Q: The target is a bacterial HMA domain-containing protein: MNDTLKFKTNIKCSSCVAKVTPFLDAEEGIKQWQVDTTTADKILTVETNGMTESEIKEAVEKLGFKIESV

The starting antibody Fv, with its heavy (HC) and light (LC) chains each numbered sequentially, is: VH: EVKLDETGGGLVQPGRPMKLSCVASGFTFDDYYFNWVRQSPEKGLEWVAQIDREIYNYETYYSDSVKGRFTISRDDSKSSVYLQMNNLRVEDMGIYYCTGGRMIGRYWGQGTSVTVSS VL: DVVMTQTPLSLPVSLGDQASISCRSSQSYDEELAPKLLRWYLQKPGQSPKVLIYKASKLFSGVPDRFSGSGSGTDFTLKISRVEAEDLGVYFCSQTLGYSSTFGGGTKLEIK

Here is the predicted structure of the unmutated complex.
Amino acid sequence: MNDTLKFKTNIKCSSCVAKVTPFLDAEEGIKQWQVDTTTADKILTVETNGMTESEIKEAVEKLGFKIESV
Amino acid sequence: EVKLDETGGGLVQPGRPMKLSCVASGFTFDDYYFNWVRQSPEKGLEWVAQIDREIYNYETYYSDSVKGRFTISRDDSKSSVYLQMNNLRVEDMGIYYCTGGRMIGRYWGQGTSVTVSS
Amino acid sequence: DVVMTQTPLSLPVSLGDQASISCRSSQSYDEELAPKLLRWYLQKPGQSPKVLIYKASKLFSGVPDRFSGSGSGTDFTLKISRVEAEDLGVYFCSQTLGYSSTFGGGTKLEIK
Repeated sequence: MNDTLKFKTNIKCSSCVAKVTPFLDAEEGIKQWQVDTTTADKILTVETNGMTESEIKEAVEKLGFKIESV
Repeated sequence: EVKLDETGGGLVQPGRPMKLSCVASGFTFDDYYFNWVRQSPEKGLEWVAQIDREIYNYETYYSDSVKGRFTISRDDSKSSVYLQMNNLRVEDMGIYYCTGGRMIGRYWGQGTSVTVSS
Repeated sequence: DVVMTQTPLSLPVSLGDQASISCRSSQSYDEELAPKLLRWYLQKPGQSPKVLIYKASKLFSGVPDRFSGSGSGTDFTLKISRVEAEDLGVYFCSQTLGYSSTFGGGTKLEIK
């Protein structure tokens, strides 16, 4: 199971999560995702089903959030 | 098979309260945010309220038309979503749908009818 | 406020006709992002809405390929290549921006 990706982000609050949710939920290439807003790194975890690391980063950046590979 | 089952609608006088319930089955309830959407002949489909997951502190959002009067809530142990509607107006009448899944409107209940009449 | 405008409001057809329904958003979130949040629903008489198309052009599971969707920016179109009796009902477009959704006013597809 090497299709789980993790990213550091600045998605720091529930309203921020609400902004990204409809976009991430619409992607068939994402099987599941979650943001851990309780830690300093605001880790986005993505179980991918065909969407690449760079595609995920681009989508999140276009929504106005910072994201980098872990 | 995902099911959403709304109850609690009926006839109510203007200014009075009503509480709607929605029971969900067929998926892991805790993983999803939920919405109420209503439908009337005059306004068509209209988003009403959203409640997020426990991990995001059950954050709630409301359309301007219901803000301050309606309260959305959920009980994950009962796989249920609620809509408390206070100070109902004639403009609030319609069929109320509970929606869930990964996108708003992926799954819809059958709807429950709310009639607001003197 | 975002407004979704559908045209026509009523579309009378004969079975086997082609049908085309337009949806226009008063604002665009982003030219590349707006299609990702655009959906089409069909509500058959006596039923709740069901999703047909998501991401503006992708058919939902079990939806016949006589349905197609297209568009970008603010202008989106749903087409049916050969209308069948099961296609009759009211079609809605919808766009989600943040936590809220806006629906079009509906297009009733009905027999002439």

A: The structures and binding effects described here, however plausible, are computed predictions and not measurements.

Q: LC D30, in CDR-L1, forms a salt bridge with target K62. Which direction does predicted binding move with LC D30→G?

A: Downward, and the variant has no reliable pose. Glycine removes the charge and may make the loop more flexible, either of which could explain the drop. The starting design remains the current lead.

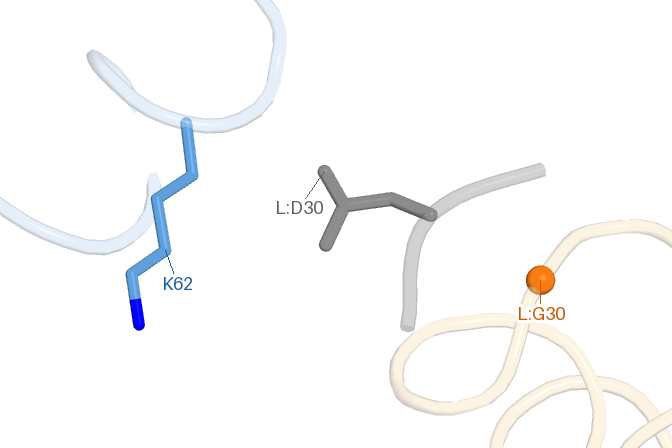
LC D30→G beside target K62, with the old side chain in gray, the new in orange and target residues in blue. Each close-up shows one of several predicted models, with close polar atoms joined by dashes; the description keeps to bonds found in a majority of the models.

Q: HC Y56, in CDR-H2, rests against target V17 and hydrogen-bonds to the backbone of target V35. Is HC Y56→R likely to be harmful to binding?

A: Yes, likely harmful, so tyrosine stays. The complex cannot be modelled with confidence, but a flexible, charged arginine is probably a poor substitute for a flat ring against valine.

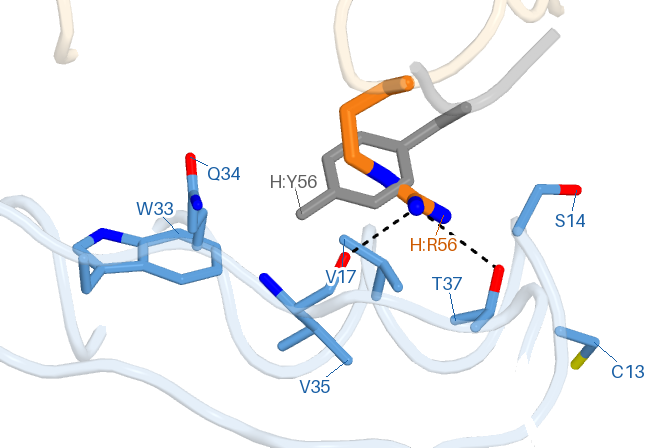
HC Y56→R among target residues including V17, W33 and V35.

Q: LC G98, in CDR-L3, only grazes target A18 and P22. What is the predicted verdict on LC G98→E: tighter, looser or the same binding?

A: Tighter, and this becomes the current lead. The glutamate lies against target K19, presumably adding contact where glycine had no side chain, with a charge that suits a neighboring lysine. The salt bridge from LC D30 to target K62 disappears, so that pairing seems dispensable here.

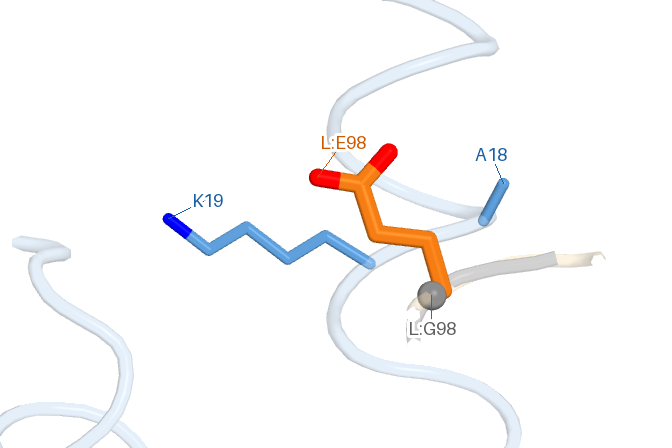
LC G98→E with target A18 and K19.

Q: Neither HC M103 nor HC I104, in CDR-H3, holds a steady contact with the target. Which way is binding expected to move with HC M103→V/I104→R?

A: Downward, so the pair is dropped. The valine meets target D25 and the arginine meets target E28, while HC Y61 leaves target A18. The new contacts apparently fail to compensate, and neither mutation can be blamed individually.

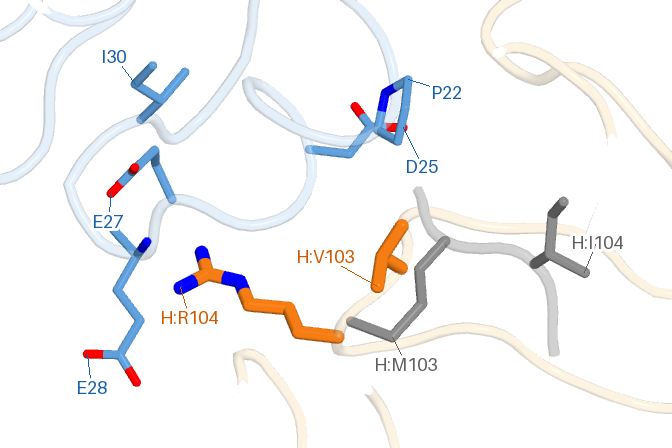
HC M103→V/I104→R near target D25, E28 and I30, with the old binder overlaid on the new pose.

Q: In CDR-H2, HC Y56 contacts target V17 and V35, and HC E59 touches target S14. Is HC Y56→L/E59→D likely to harm binding?

A: Yes, likely very harmful, and the current lead stands. No dependable pose emerges. Leucine lacks tyrosine's ring and hydroxyl, and aspartate has less reach than glutamate, so either or both could be responsible.

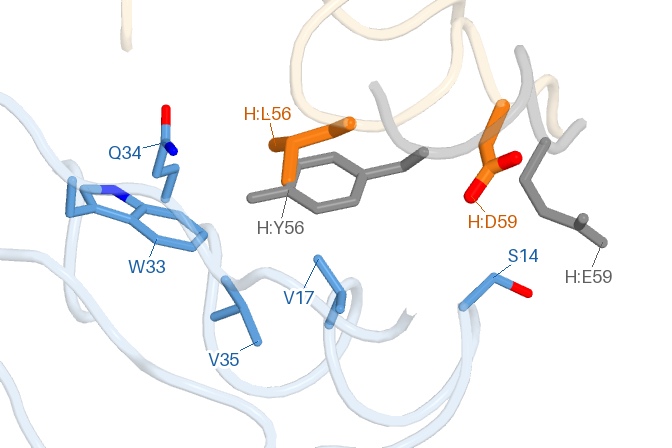
HC Y56→L/E59→D with target residues including S14, V17 and V35.

Q: HC I104 and LC E31, the latter in CDR-L1, have no lasting target contacts. Is binding predicted to be tighter, looser or the same with HC I104→R/LC E31→D?

A: Looser, and neither is kept. The pose is too uncertain for contacts to explain the loss or to divide it between the mutations.

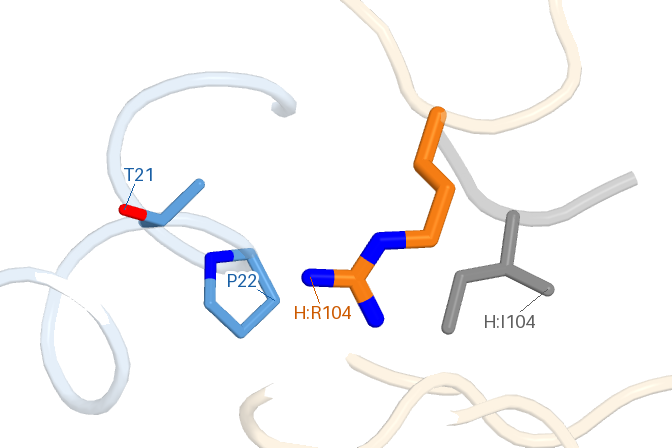
The HC I104→R mutation near target T21 and P22.

Q: HC T28, in CDR-H1, makes no steady contact with the target. Where does modelled binding go with HC T28→D?

A: Nowhere; it stays about flat, and threonine is retained. Aspartate finds no partner either, probably because the position is too far from the target.

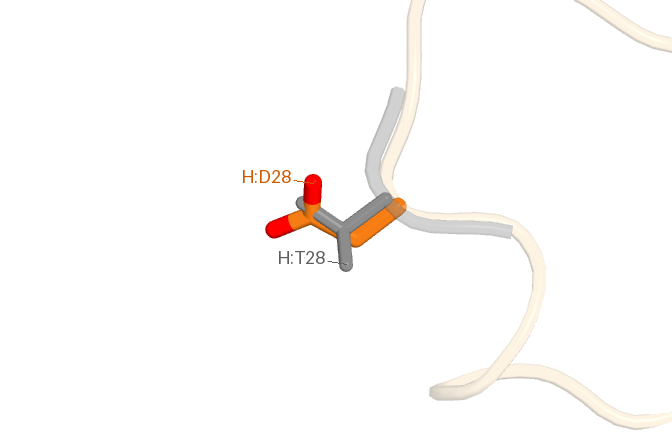
HC T28→D, with no target residue close enough to be drawn.

Q: Back at HC Y56, with its packing on target V17 and hydrogen bond to target V35, is HC Y56→F likely to be harmful?

A: Yes, binding is predicted to weaken, and the mutation is discarded. The pose is uncertain, but the chemistry is informative: phenylalanine keeps the ring and loses only the hydroxyl. This suggests that the hydrogen bond to the target backbone matters.

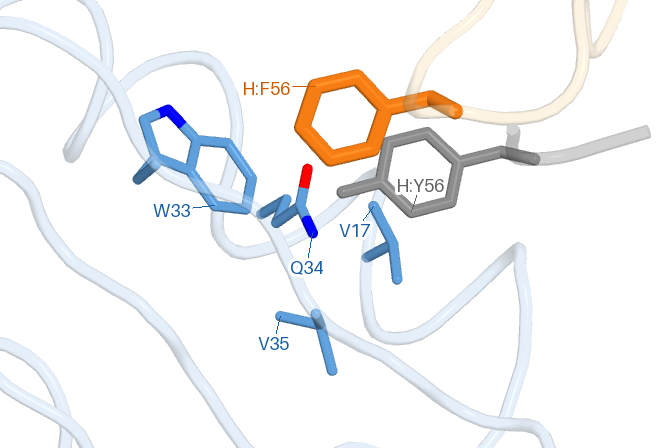
HC Y56→F with target V17, W33, Q34 and V35.

Q: HC G101 and HC I104, both in CDR-H3, lack stable target contacts. What is the predicted verdict on HC G101→I/I104→R: tighter, looser or the same?

A: Much tighter, making this the current lead. HC R104 hydrogen-bonds to the backbone of target D25, E27 and I30 and packs against target A26 and E28. Arginine suits such a site because its tip can donate hydrogen bonds to several carbonyls at once.

The surroundings rearrange too. HC M103 settles against target D25, and HC Y33 hydrogen-bonds to that same residue. HC R102 trades its bonds to the backbone of target L24 and D25 for one to target Q32, while HC Y61 loses contact with target A18.

HC I101 has no steady target contact itself. Since the earlier variants with HC R104 fared worse, replacing the flexible glycine may shape the loop so that the arginine fits. Neither mutation appears alone, however, so the credit belongs to the pair.

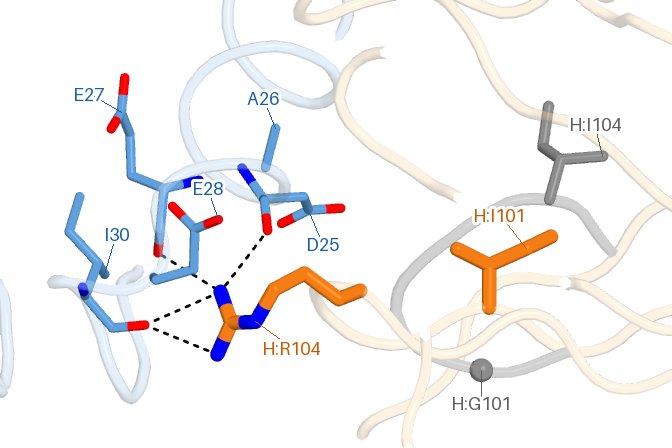
HC G101→I/I104→R with target D25, A26, E27, E28 and I30, the old binder overlaid on the new pose.

Q: HC M103 now lies against target D25, I30, Q32 and W33. Which direction does predicted binding take with HC M103→V?

A: Sharply downward, so methionine stays. Valine reaches only target D25, and HC R104 loses both its bond to that residue's backbone and its packing on target A26, which LC K55 now touches. The short, branched side chain probably cannot fill methionine's space, and it seems to unsettle its neighbor.

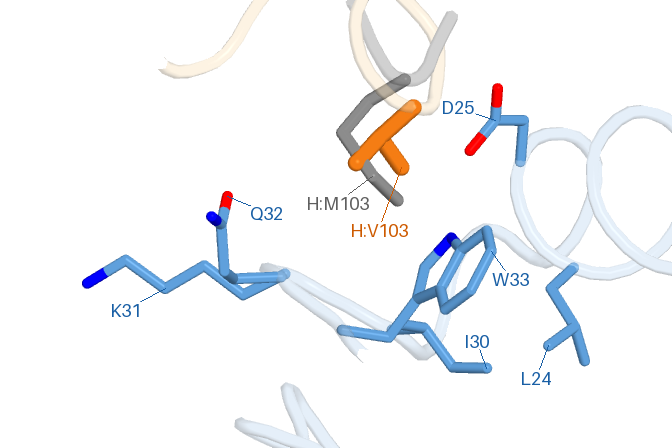
HC M103→V with target residues including D25, I30, Q32 and W33.

Q: HC D52, in CDR-H2, has no consistent contact with the target. Is HC D52→Q likely to hurt binding?

A: No, it is likely beneficial, and the variant becomes the current lead. Glutamine makes no steady contact either. Elsewhere, LC E98 gains packing on target A18, and the backbone of HC Y56 loses a hydrogen bond to target S14. The effect may be indirect, through removing a charge or shifting the loop, but the contacts do not settle it.

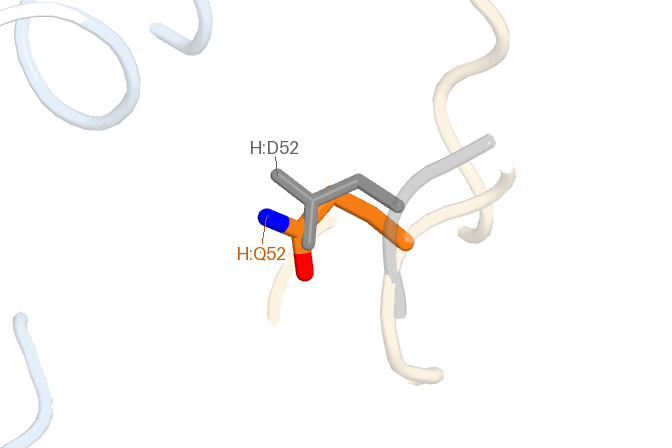
HC D52→Q, with no target residue near enough to show.

Q: LC E31 still has no steady partner on the target. With LC E31→D alone, is predicted binding tighter, looser or the same?

A: About the same, and glutamate is kept. Aspartate preserves the charge and likewise makes no lasting contact, so side-chain length seems unimportant here.

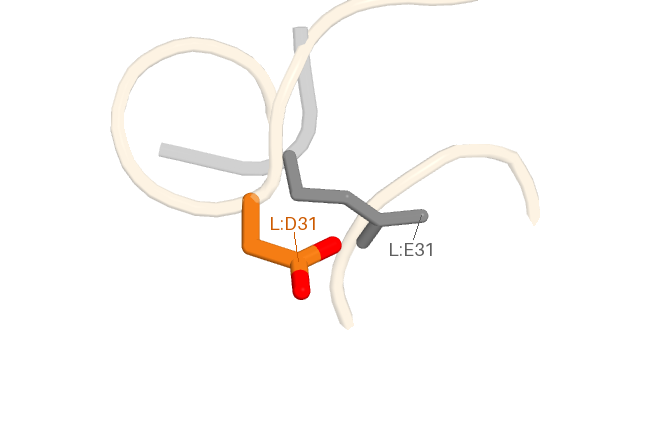
LC E31→D, with no target residue within drawing range.

Q: HC E59 rests against target S14. Which way is binding expected to go with HC E59→Y?

A: It stays roughly level, leaving the current lead unchanged. Tyrosine touches the same serine, suggesting that this contact does not require a negative charge.

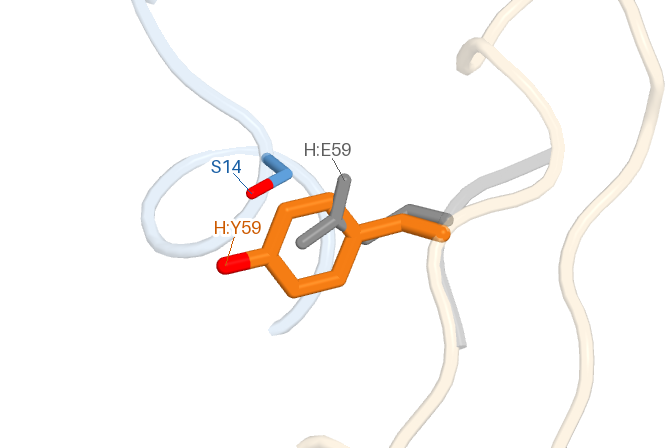
HC E59→Y beside target S14.

Q: LC Y29, in CDR-L1, packs against target F23. Is LC Y29→Q likely to be harmful to binding?

A: No, likely neutral, and it is not adopted. Glutamine gives up the contact, while LC K55 gains one with target A26. The aromatic pairing may contribute little, or the new contact may offset its loss.

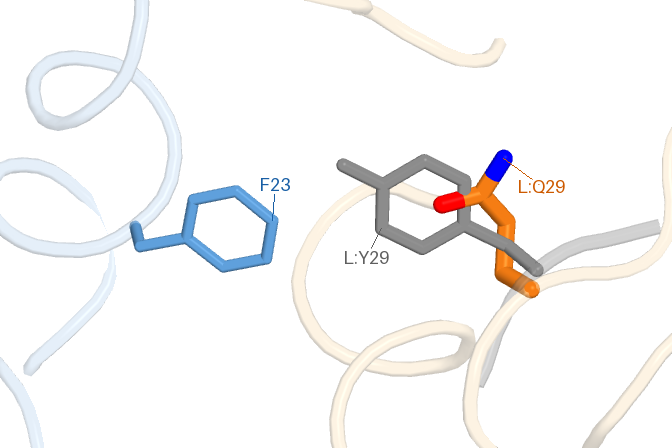
LC Y29→Q beside target F23.

Q: And LC Y29→L, putting an aliphatic side chain in place of the ring that meets target F23: tighter, looser or the same in the model?

A: Essentially the same, so tyrosine remains. Leucine also fails to hold target F23, and LC K55 again touches target A26. Being hydrophobic seems to offer no advantage over glutamine.

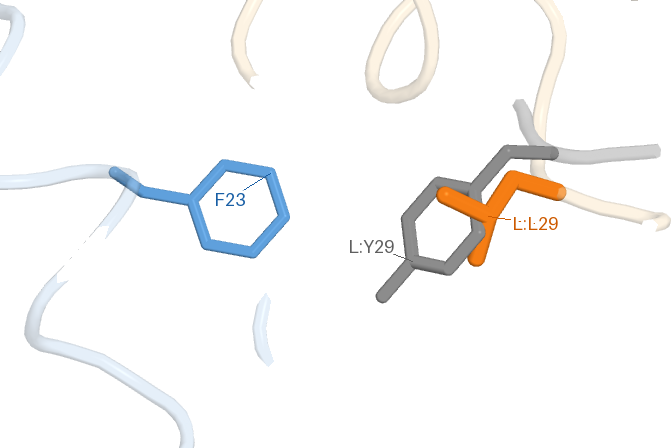
LC Y29→L next to target F23.

Q: HC Y56 still packs on target V17 and bonds to the backbone of target V35. In which direction does HC Y56→W move predicted binding?

A: Steeply downward, and the current lead holds. Tryptophan touches target V17 and W33 but lacks the hydrogen bond. HC M103 also loses target Q32, and LC L33 loses target K62, so the larger ring may nudge the whole interface. Every replacement at this position fits the idea that the site needs a ring of tyrosine's size, tipped with a hydroxyl.

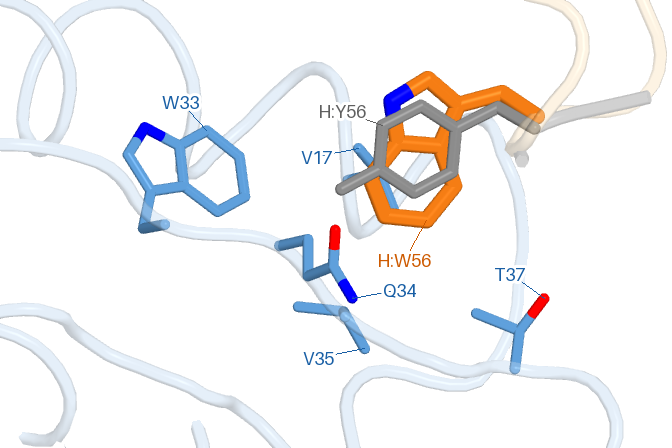
HC Y56→W among target residues including V17, W33 and V35.

Q: Returning to LC Y29 and its contact with target F23, is LC Y29→M likely to harm binding?

A: No, likely neutral, and it is not carried forward. As with glutamine and leucine, the contact vanishes and LC K55 picks up target A26. The position appears tolerant, perhaps because LC L33 and L37 also cover target F23.

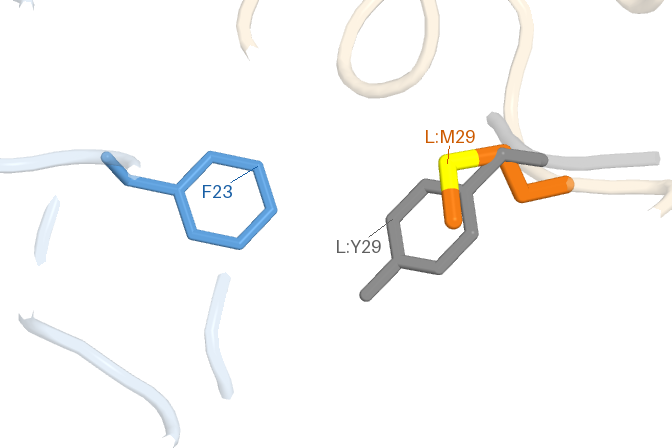
LC Y29→M alongside target F23.

Q: HC M103 packs against target D25, I30, K31, Q32 and W33, and LC E98 against target A18 and K19. Is HC M103→Q/LC E98→M predicted to bind more tightly, more loosely or the same?

A: More loosely, so both are left out. The glutamine replaces broad packing with hydrogen bonds to target W33 and the backbone of target I30. The new LC methionine keeps target A18 and K19 and adds target S15. Meanwhile, HC R102 loses its bond to target Q32, and LC K55 touches target A26. Lost nonpolar packing or the lost charge near target K19 could be the cause; this variant cannot separate them.

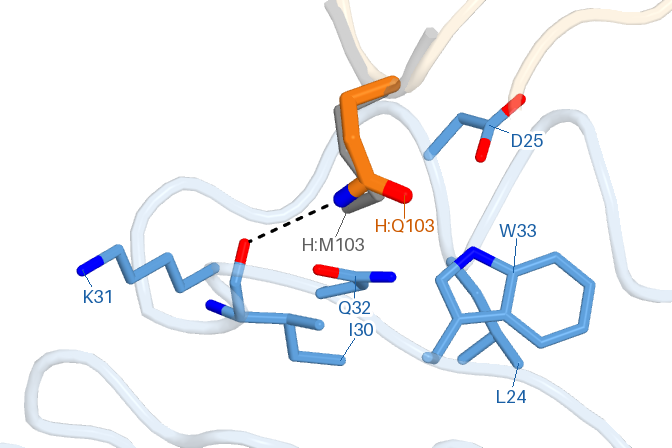
The HC M103→Q mutation with target residues including D25, I30, Q32 and W33.

Q: Which design comes out best overall?

A: The one carrying HC D52→Q/G101→I/I104→R and LC G98→E. It has a confidently modelled interface and is predicted to bind far better than the start.

Its sequence is: VH: EVKLDETGGGLVQPGRPMKLSCVASGFTFDDYYFNWVRQSPEKGLEWVAQIQREIYNYETYYSDSVKGRFTISRDDSKSSVYLQMNNLRVEDMGIYYCTGIRMRGRYWGQGTSVTVSS VL: DVVMTQTPLSLPVSLGDQASISCRSSQSYDEELAPKLLRWYLQKPGQSPKVLIYKASKLFSGVPDRFSGSGSGTDFTLKISRVEAEDLGVYFCSQTLEYSSTFGGGTKLEIK

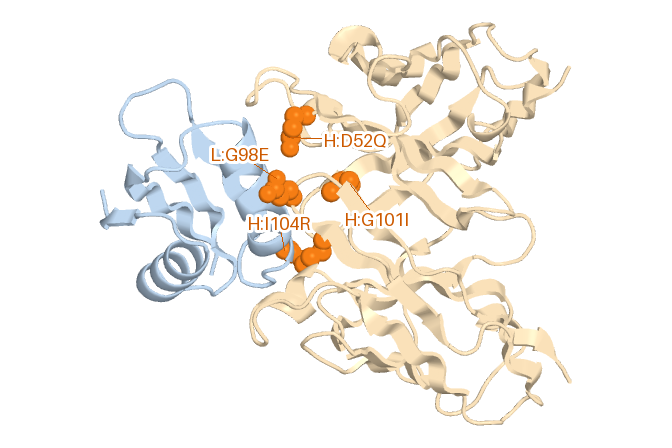
The whole final complex, with the target in pale blue, the binder in pale orange and side chains that differ from the start as orange spheres.

Q: What does this target want from a binder?

A: The predictions favor tyrosine at HC 56, against target V17 and bonded to the backbone of target V35. In CDR-H3, they favor a long, nonpolar methionine at HC 103, reaching target I30 and W33, and an arginine at HC 104 that bonds to the backbone of target D25, E27 and I30, introduced together with isoleucine at HC 101. Glutamate at LC 98, beside target K19, and glutamine at HC 52 also help.

The modelled light chain supplies leucines at LC 33 and 37 against target F23, lysines at LC 36, 55 and 58 for target E27 and E28, and LC E32 for target K62, though no variant tests these positions.

HC 28, HC 59, LC 29 and LC 31 tolerate the single mutations tried, without predicted gain. The predictions argue against replacing HC Y56 even with another aromatic residue, shortening HC M103 to valine, putting glycine at LC 30, or assuming that HC R104 will help regardless of the loop around it.